# Fitting a nanobody to a DUF3237 family protein

How does a binder grip a surface where greasy side chains lie among charged ones? This site, on a DUF3237 family protein from Pseudomonadota, mixes leucines, valines and aromatic rings with acids and arginines, across both strands and loops. A nanobody must cover the nonpolar patches without stranding charges away from water.

The target sequence: MMFPTLDDDSARFGLRLALRLAVTLGPDEEMGACAGGLRRNYPITGGCFVGRNIRGAVIGSGADISVLRPDGICEVDALYRIRAEDGTIIVVHNHGLYDAPEFGPRGRDYLVTRPAFIAPTGQHDWLNRSLFIGTVDDIEGGVLVSCYEVHRSQAA

The starting nanobody: QVQLVESGGGLVQAGGSLRLSCTASGRTSSTYAMAWFRQAPGKERDRVSAILLEFGTTWYHDSVKGRFTISRDNAKNTVYLQMNSLKPEDTAVYYCAALDPFSPYRGRRFDYWGQGTQVTVSS

The two are predicted to dock like this:
Amino acid sequence: MMFPTLDDDSARFGLRLALRLAVTLGPDEEMGACAGGLRRNYPITGGCFVGRNIRGAVIGSGADISVLRPDGICEVDALYRIRAEDGTIIVVHNHGLYDAPEFGPRGRDYLVTRPAFIAPTGQHDWLNRSLFIGTVDDIEGGVLVSCYEVHRSQAA
Amino acid sequence: QVQLVESGGGLVQAGGSLRLSCTASGRTSSTYAMAWFRQAPGKERDRVSAILLEFGTTWYHDSVKGRFTISRDNAKNTVYLQMNSLKPEDTAVYYCAALDPFSPYRGRRFDYWGQGTQVTVSS
Repeated sequence: MMFPTLDDDSARFGLRLALRLAVTLGPDEEMGACAGGLRRNYPITGGCFVGRNIRGAVIGSGADISVLRPDGICEVDALYRIRAEDGTIIVVHNHGLYDAPEFGPRGRDYLVTRPAFIAPTGQHDWLNRSLFIGTVDDIEGGVLVSCYEVHRSQAA
Repeated sequence: QVQLVESGGGLVQAGGSLRLSCTASGRTSSTYAMAWFRQAPGKERDRVSAILLEFGTTWYHDSVKGRFTISRDNAKNTVYLQMNSLKPEDTAVYYCAALDPFSPYRGRRFDYWGQGTQVTVSS
């Protein structure tokens, strides 16, 4: 069996901004040591979002259930709901990895997520048919979550 | 509030050894990691080593790997830096810092810093 090549064809993928969410956070819920790592939760208290033909509010009942693993990687794992102005409720599940540069020669400030959506059948259900990657940026009172749809680039 | 006090610095000949200590006091329950930094005159502060207090996981800058060892005594709220095979290039003020590695949120990575302790390595 011949090995596949590692020729770089990354250009066959592209990213397109789909949603941006300003999520407010409540006080940290410190759990301390648990099986698999140290745990802390960040309650979600509200916020707002905008996207393609959609905008609305973050419902203030959910949390980021995070863990700091013994290898120094933090996993973020947020589960919450948003409400569009048309009344539609959408579930957001945003899982990601955070690798802080403070932990030595790995040297990377890496925070990348994979947000996923459960949208009901209707005008917003395109969210169910794509994979997304995301970023999380610190803002006053919470975080700014940006969700980018991953697509195959159309080759020339 | 957490206070950090370094000790153990001094003057040593090249090839010698020193052991730095950093003792934490105050509300230490949210201090999950500690690190050593150093700053030579006219240079930026460099990260030397870090340790996760609960797990003992360690990291080292390449320039000190194999020569320096970070360790902890959680019962004493103390972190140590054993520095062996010292070189004149290791001359610096060494700072202890405490951090919260969960902090992708709220903008804080290192909450508390010690006053520093001088290490001088003569040739």

Numbering is sequential along each chain, not by an antibody scheme. Every structure here, and every verdict on binding, comes from computation rather than experiment. Each mutant is built on the running best and compared with it.

## F110K

Q: The binder's Phe110, in CDR3, rests against target Glu102. What happens when it becomes lysine?

A: The swap is predicted to boost binding, and the mutant becomes the running best. Lys110 has no lasting target contact, so the benefit is probably indirect. Binder Arg108 now reaches target Leu25 and Gly26, while binder Arg106 trades Gly26 and Asp28 for a salt bridge to target Asp109.

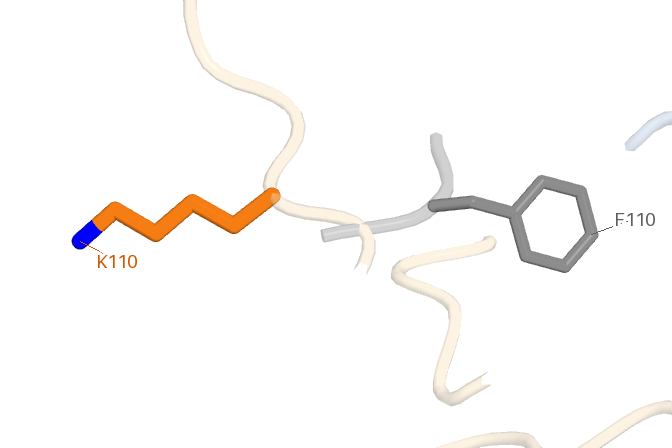
F110K, with the old binder laid onto the new pose, the old side chain gray and the new one orange; target residues, blue in these close-ups, are too distant to appear. Here and below, any dashes link polar atoms that lie close in one sampled model; only those that persist from model to model count as bonds in the text.

## I51M and T57Q

Q: In the binder's CDR2, Ile51 grazes target Phe103, and Thr57 hydrogen-bonds to the backbone of target Pro70. How do methionine and glutamine compare?

A: They come out behind in the prediction. Met51 changes little, while Gln57 leans on Pro70 without the hydrogen bond. Threonine's short reach may suit that backbone better.

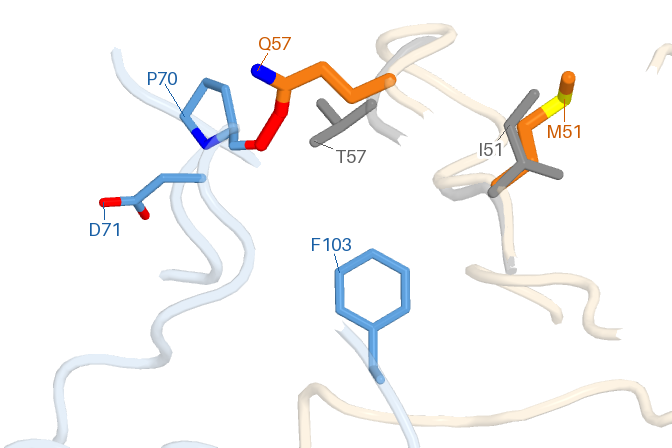
T57Q and I51M with target Pro70, Asp71 and Phe103.

## T57D, L99T and F102R

Q: Binder Thr57 bonds to Pro70. In CDR3, Leu99 touches target Glu102, and Phe102 lies against target Leu38, Arg39, Arg40, Val67 and Leu68. What do aspartate, threonine and arginine do in their places?

A: This mutant is far less likely to bind, by the model. Asp57 loses the hydrogen bond, and Thr99 shifts to target Phe103. Arg102 pairs with target Glu30 but brings positive charge close to Arg40, a repulsion that plausibly contributes.

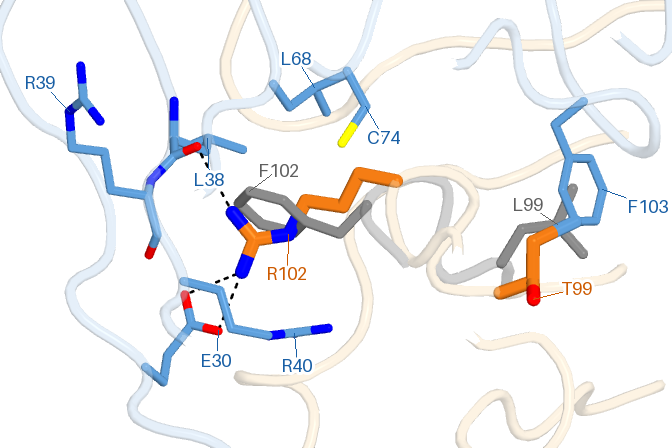
F102R and L99T with target Glu30, Leu38, Arg40, Leu68 and Phe103.

## L52Y

Q: The binder's Leu52, in CDR2, sits against target Phe103. How does a tyrosine fare there?

A: It is predicted to diminish binding greatly. Tyr52 touches both Phe103 and target Leu68, but binder Thr57 loses its bond to Pro70 and binder Ala50 leaves Phe103. The bulkier ring probably pushes CDR2 out of position.

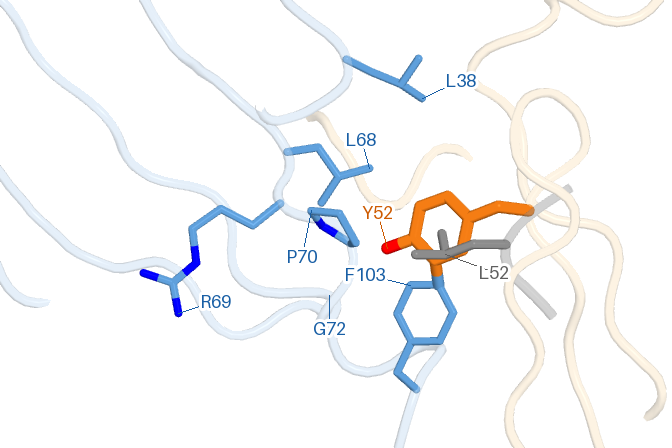
L52Y with target Leu68, Pro70 and Phe103.

## D100K, S103Y and R109W

Q: These swaps replace three polar CDR3 partners. Asp100 forms a salt bridge with target Arg40, Ser103 hydrogen-bonds to target Tyr42, and Arg109 pairs with target Glu102. What follows?

A: The mutant is far inferior by the score. Tyr103 gains packing and a bond to target Asp64, but Lys100 and Trp109 find no stable partners. Losing both salt bridges, along with part of binder Phe102's packing, likely outweighs the gain.

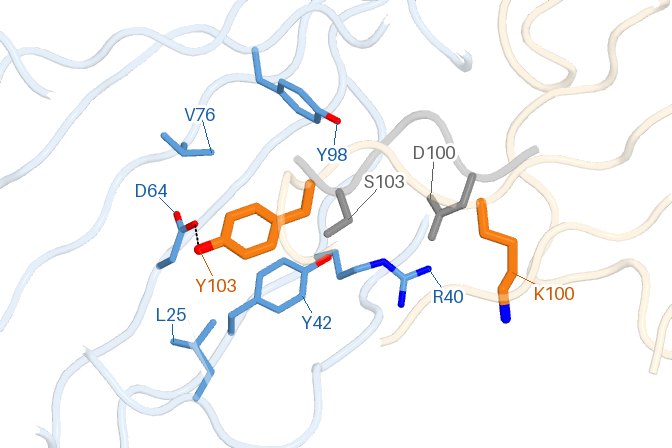
S103Y and D100K with target Leu25, Arg40, Tyr42 and Asp64.

## Y105L, R106I and R108G

Q: In CDR3, Tyr105 contacts target Leu25, Tyr42, Val136 and Val143 and bonds to Asp64. Arg106 engages target Asp109 and Asp138, while Arg108 holds Leu25, Gly26, Asp28 and Tyr42. How do three nonpolar replacements do?

A: They come out behind in the prediction. Leu105 moves to target Leu111, Ile106 covers Leu25 and Tyr42, and Gly108 holds nothing. Greasy contact alone apparently cannot replace the lost hydrogen bonds and salt bridges.

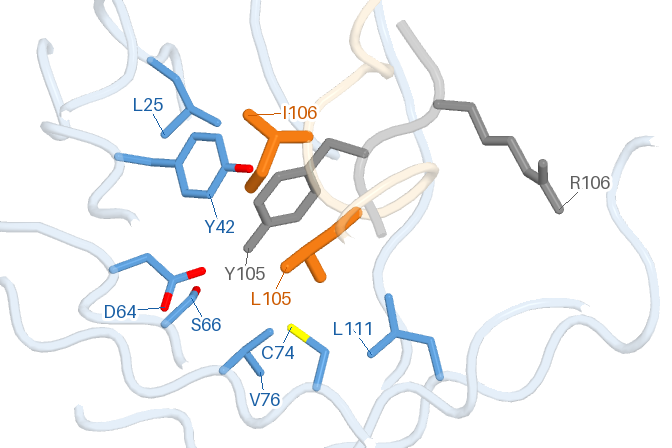
Y105L and R106I with target Leu25, Tyr42, Asp64 and Leu111.

## I51R and D100L

Q: Binder Ile51 only brushes target Phe103, whereas Asp100 pairs with target Arg40. What if they become arginine and leucine?

A: The pair is predicted to diminish binding. Neither new residue keeps a target contact, and binder Phe102 slips off Leu38, Arg39 and Arg40. As in the D100K mutant, removing the acid may loosen this stretch of CDR3.

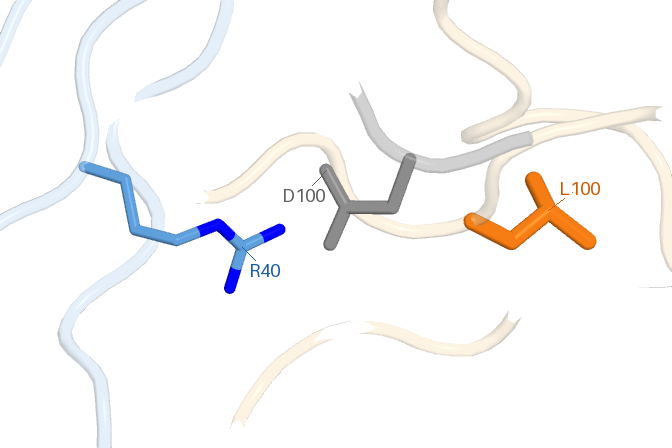
D100L with target Arg40.

## L99K

Q: Binder Leu99 lies against the acidic target Glu102. Does a positive charge here make a difference?

A: The prediction is essentially level, so the running best stays. Lys99 keeps the packing and adds a salt bridge, while binder Trp59 loses contact with target Phe103. That loss, or the cost of taking charges out of water, may cancel the gain.

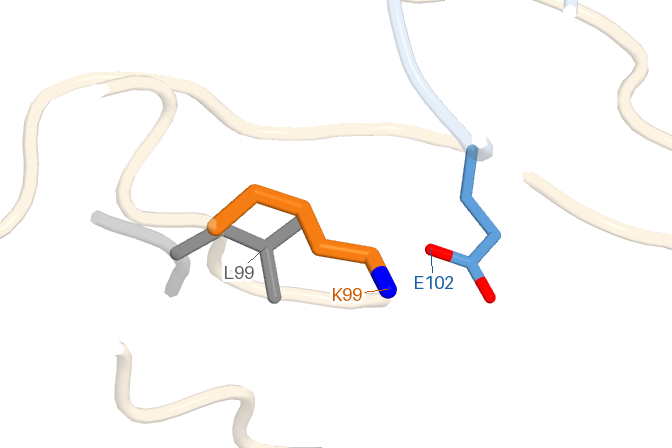
L99K with target Glu102.

## L99S, G107S and D111I

Q: In CDR3, Leu99 touches target Glu102, Gly107 bonds through its backbone to target Asp138, and Asp111 has no regular partner. What comes of two serines and an isoleucine?

A: The mutant is superior by the score and becomes the running best. Ser99 scarcely reaches Glu102, Ser107 adds a side-chain bond to Asp138, and Ile111 settles against Glu102. Replacing an acid near that glutamate could help, though no swap can be credited alone.

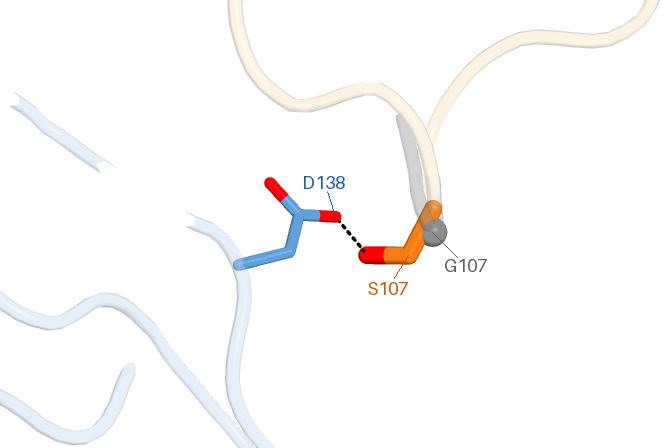
G107S with target Asp138.

## R106K

Q: Binder Arg106 now holds target Asp138 through its backbone. Does lysine behave differently?

A: Predicted binding is about unchanged, and arginine stays. Lys106 keeps the backbone bond and forms a salt bridge with target Asp109. Either long, positive side chain seems to suit this acidic neighborhood.

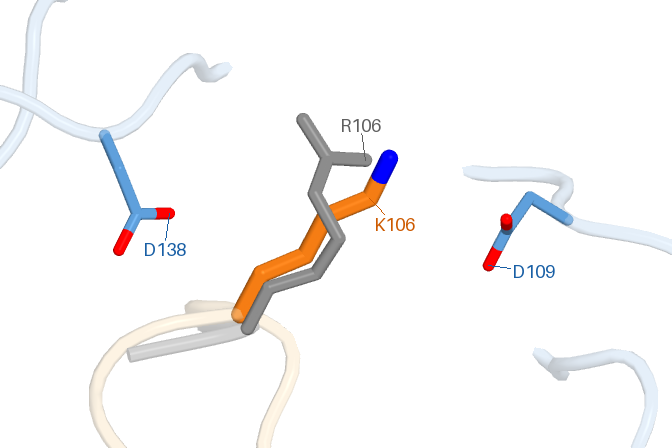
R106K with target Asp109 and Asp138.

## L52F, E54D and Y105S

Q: Binder Leu52 now skims target Leu68 and its surroundings, and Glu54 rests on Leu38. Tyr105 fills the patch around target Leu25, Tyr42 and Asp64. How do phenylalanine, aspartate and serine perform?

A: The mutant is less likely to bind, by the model. Phe52 adds packing and Asp54 keeps Leu38, but Ser105 gives up the whole patch for a bond to target Asp138. The missing tyrosine is a likely cause, although a ring at 52 may also hurt, as L52Y suggests.

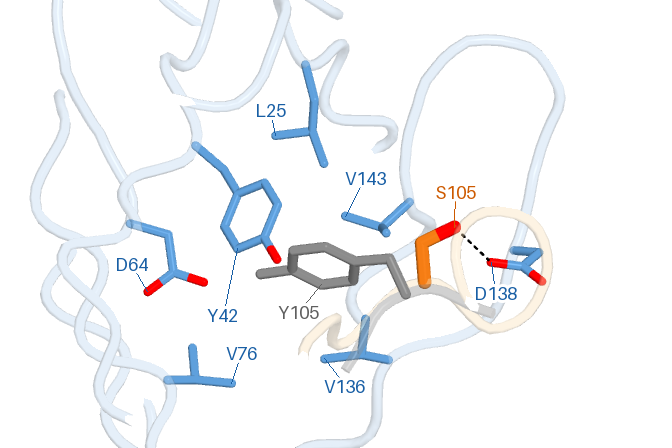
Y105S with target Leu25, Tyr42, Asp64 and Asp138.

## T31I and P101G

Q: The binder's Thr31, in CDR1, makes no consistent contact, and its Pro101, in CDR3, presses on target Arg40. What do isoleucine and glycine bring?

A: They come out ahead in the prediction, giving a new running best. Ile31 has no steady partner, and Gly101 hardly meets Arg40. However, binder Asp100 gains a backbone bond to Arg40, and binder Ala97 reaches target Phe103. Glycine's flexibility may let CDR3 settle, but the two swaps are not tested apart.

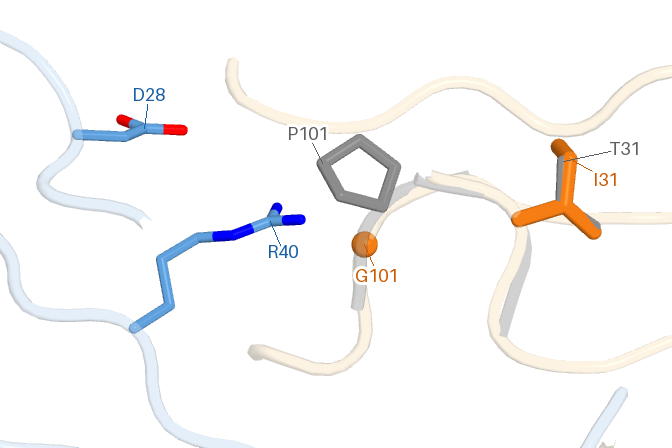
P101G and T31I with target Asp28 and Arg40.

## S103N, R109D and I111D

Q: Binder Ser103 bonds to target Tyr42, Arg109 bonds to target Tyr98, and Ile111 covers target Glu102 and Phe103. What is the effect of an asparagine and two aspartates?

A: The mutant is inferior by the score. Asn103 adds a bond to target Ser66, but Asp109 loses Tyr98, and Asp111 puts negative charge beside Glu102. Repulsion and lost packing probably both count.

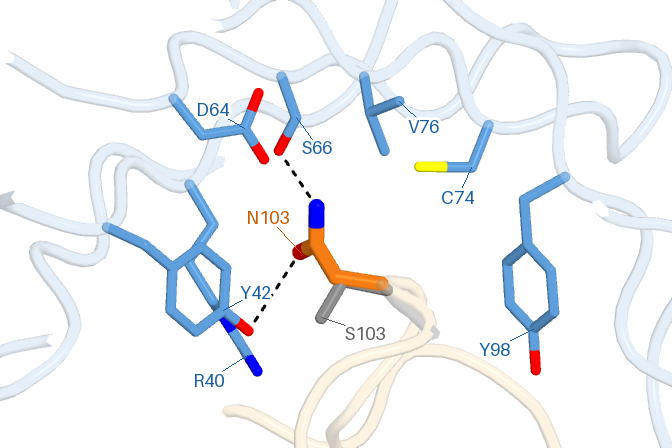
S103N with target Tyr42 and Ser66.

## S99N

Q: Binder Ser99 now nestles against target Phe103. What does the slightly larger asparagine do?

A: It is predicted to diminish binding sharply. Asn99 adds a hydrogen bond to target Glu102, yet binder Ala33 and Ala35 lose Phe103, and framework Arg47 loses its bond to the Glu102 backbone. The amide may unseat this target loop. Size alone is no explanation, since leucine and lysine fare alike in an earlier background.

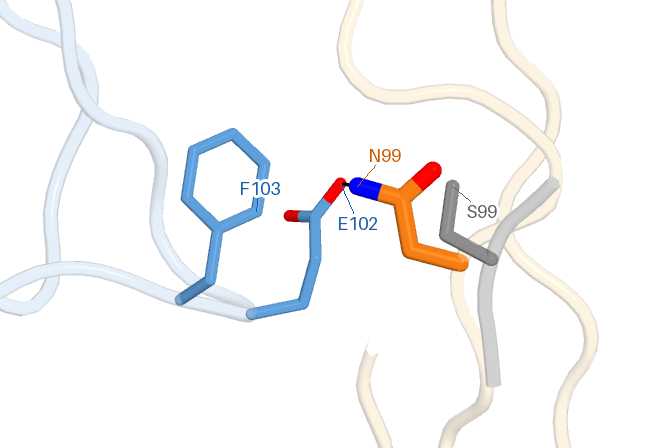
S99N with target Glu102 and Phe103.

## Y32S, A50V and I111V

Q: Binder Tyr32, in CDR1, contacts target Leu68. Ala50 lightly touches target Glu102 and Phe103, and Ile111 packs against both. How do a serine and two valines fare?

A: They come out behind in the prediction. Both valines touch Phe103, but Val111 no longer covers Glu102, and Ser32 nearly lets go of Leu68. Thinner packing at those two spots may be responsible.

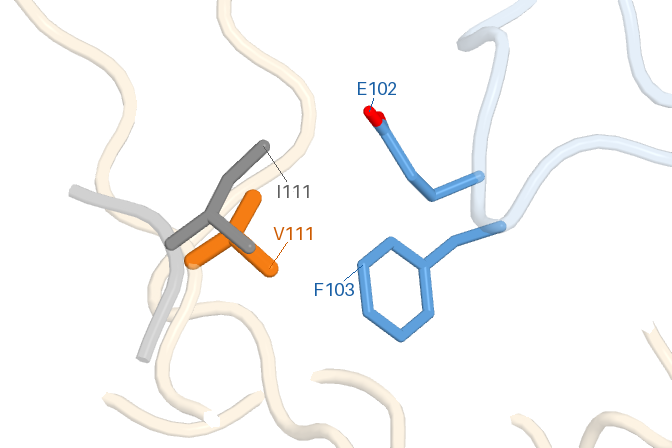
I111V with target Glu102 and Phe103.

## F55M, T57M and P104Y

Q: In CDR2, Phe55 spans target Gly37, Leu38 and Pro70, and Thr57 bonds to Pro70. In CDR3, Pro104 meets target Val76, Tyr98 and Leu111. What happens with two methionines and a tyrosine?

A: The mutant is much less likely to bind, by the model. Met55 leaves Gly37 and Leu38, and Met57 loses the hydrogen bond. Tyr104 gains contacts, including a bond to target Asp64, but binder Tyr105 stops packing there. A weakened CDR2 grip and crowding in CDR3 are both plausible.

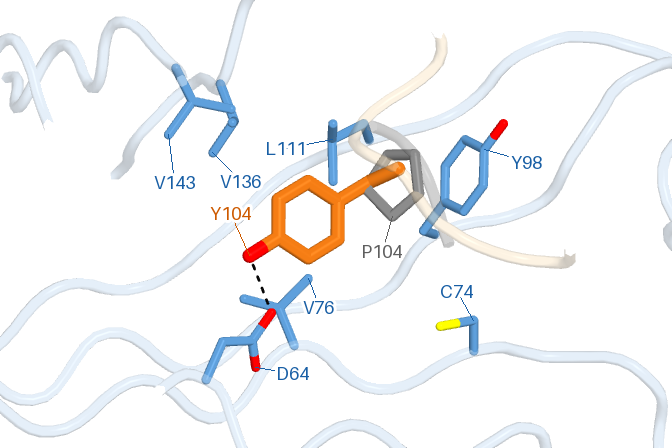
P104Y with target Asp64, Val76, Tyr98 and Leu111.

## E54M, F55I and D100P

Q: Binder Glu54 and Phe55 share target Leu38, while Asp100 bonds through its backbone to target Arg40. How do methionine, isoleucine and proline compare?

A: They fall far behind in the prediction. Met54 keeps Leu38, but Ile55 retains only Pro70. Pro100 loses the Arg40 bond, which the backbone of binder Phe102 picks up. Reduced coverage at 55 and a stiffer CDR3 may share the blame.

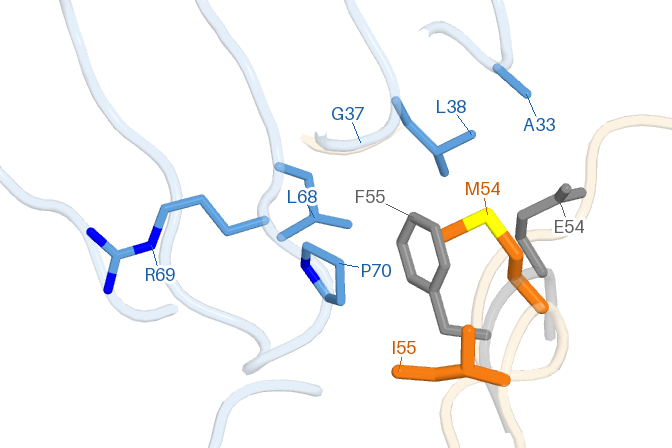
F55I and E54M with target Gly37, Leu38 and Pro70.

## F55L, A97V and R108P

Q: Binder Phe55 bridges target Gly37, Leu38 and Pro70, and Ala97 touches target Phe103. Arg108 holds target Leu25, Gly26, Asp28 and Tyr42. What do leucine, valine and proline make of these roles?

A: The mutant is markedly inferior by the score. Leu55 touches Leu38 and Leu68 but drops Gly37 and Pro70. Val97 only grazes Phe103, and Pro108 loses all of the arginine's contacts. With three sites weakened, the cost is probably shared.

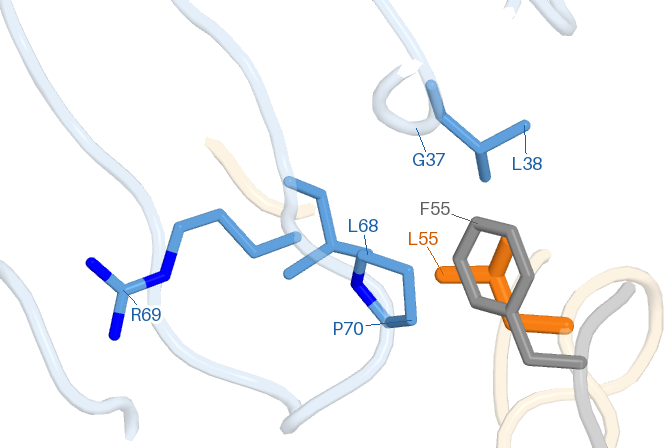
F55L with target Gly37, Leu38, Leu68 and Pro70.

## What this target wants

The best design overall carries T31I, L99S, P101G, G107S, F110K and D111I. It comes out far ahead of the start in the prediction, and its interface is modelled with confidence.

Its sequence: QVQLVESGGGLVQAGGSLRLSCTASGRTSSIYAMAWFRQAPGKERDRVSAILLEFGTTWYHDSVKGRFTISRDNAKNTVYLQMNSLKPEDTAVYYCAASDGFSPYRSRRKIYWGQGTQVTVSS

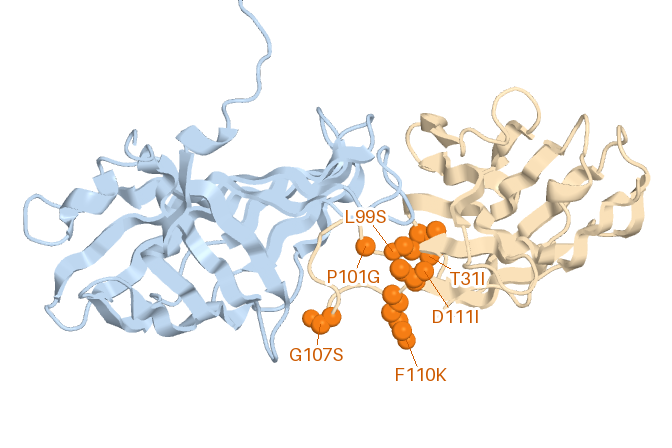
The whole final complex, with the target pale blue, the binder pale orange and side chains that differ from the start as orange spheres.

The predictions favor aromatic anchors at three binder positions. Phe55 spans target Leu38 and Pro70, Phe102 lies between Leu38, Arg40 and Leu68, and Tyr105 covers Leu25 and Tyr42 while bonding to Asp64. Polar support comes from binder Thr57 at the Pro70 backbone, Asp100 at Arg40, Arg108 at Gly26 and Asp28, and arginine or lysine at 106 near Asp138. Most of these preferences are inferred from combined swaps.

The target's loop bearing Glu102 and Phe103 appears to want a snug cradle. Small binder residues at 33, 35, 97 and 99 accommodate it, bordered by Arg47, Trp59 and the nonpolar Ile111.

The predictions disfavor a ring at binder position 52, asparagine at 99, positive charge beside target Arg40 and negative charge beside target Glu102. They also disfavor added contacts that cost the binder its existing grip.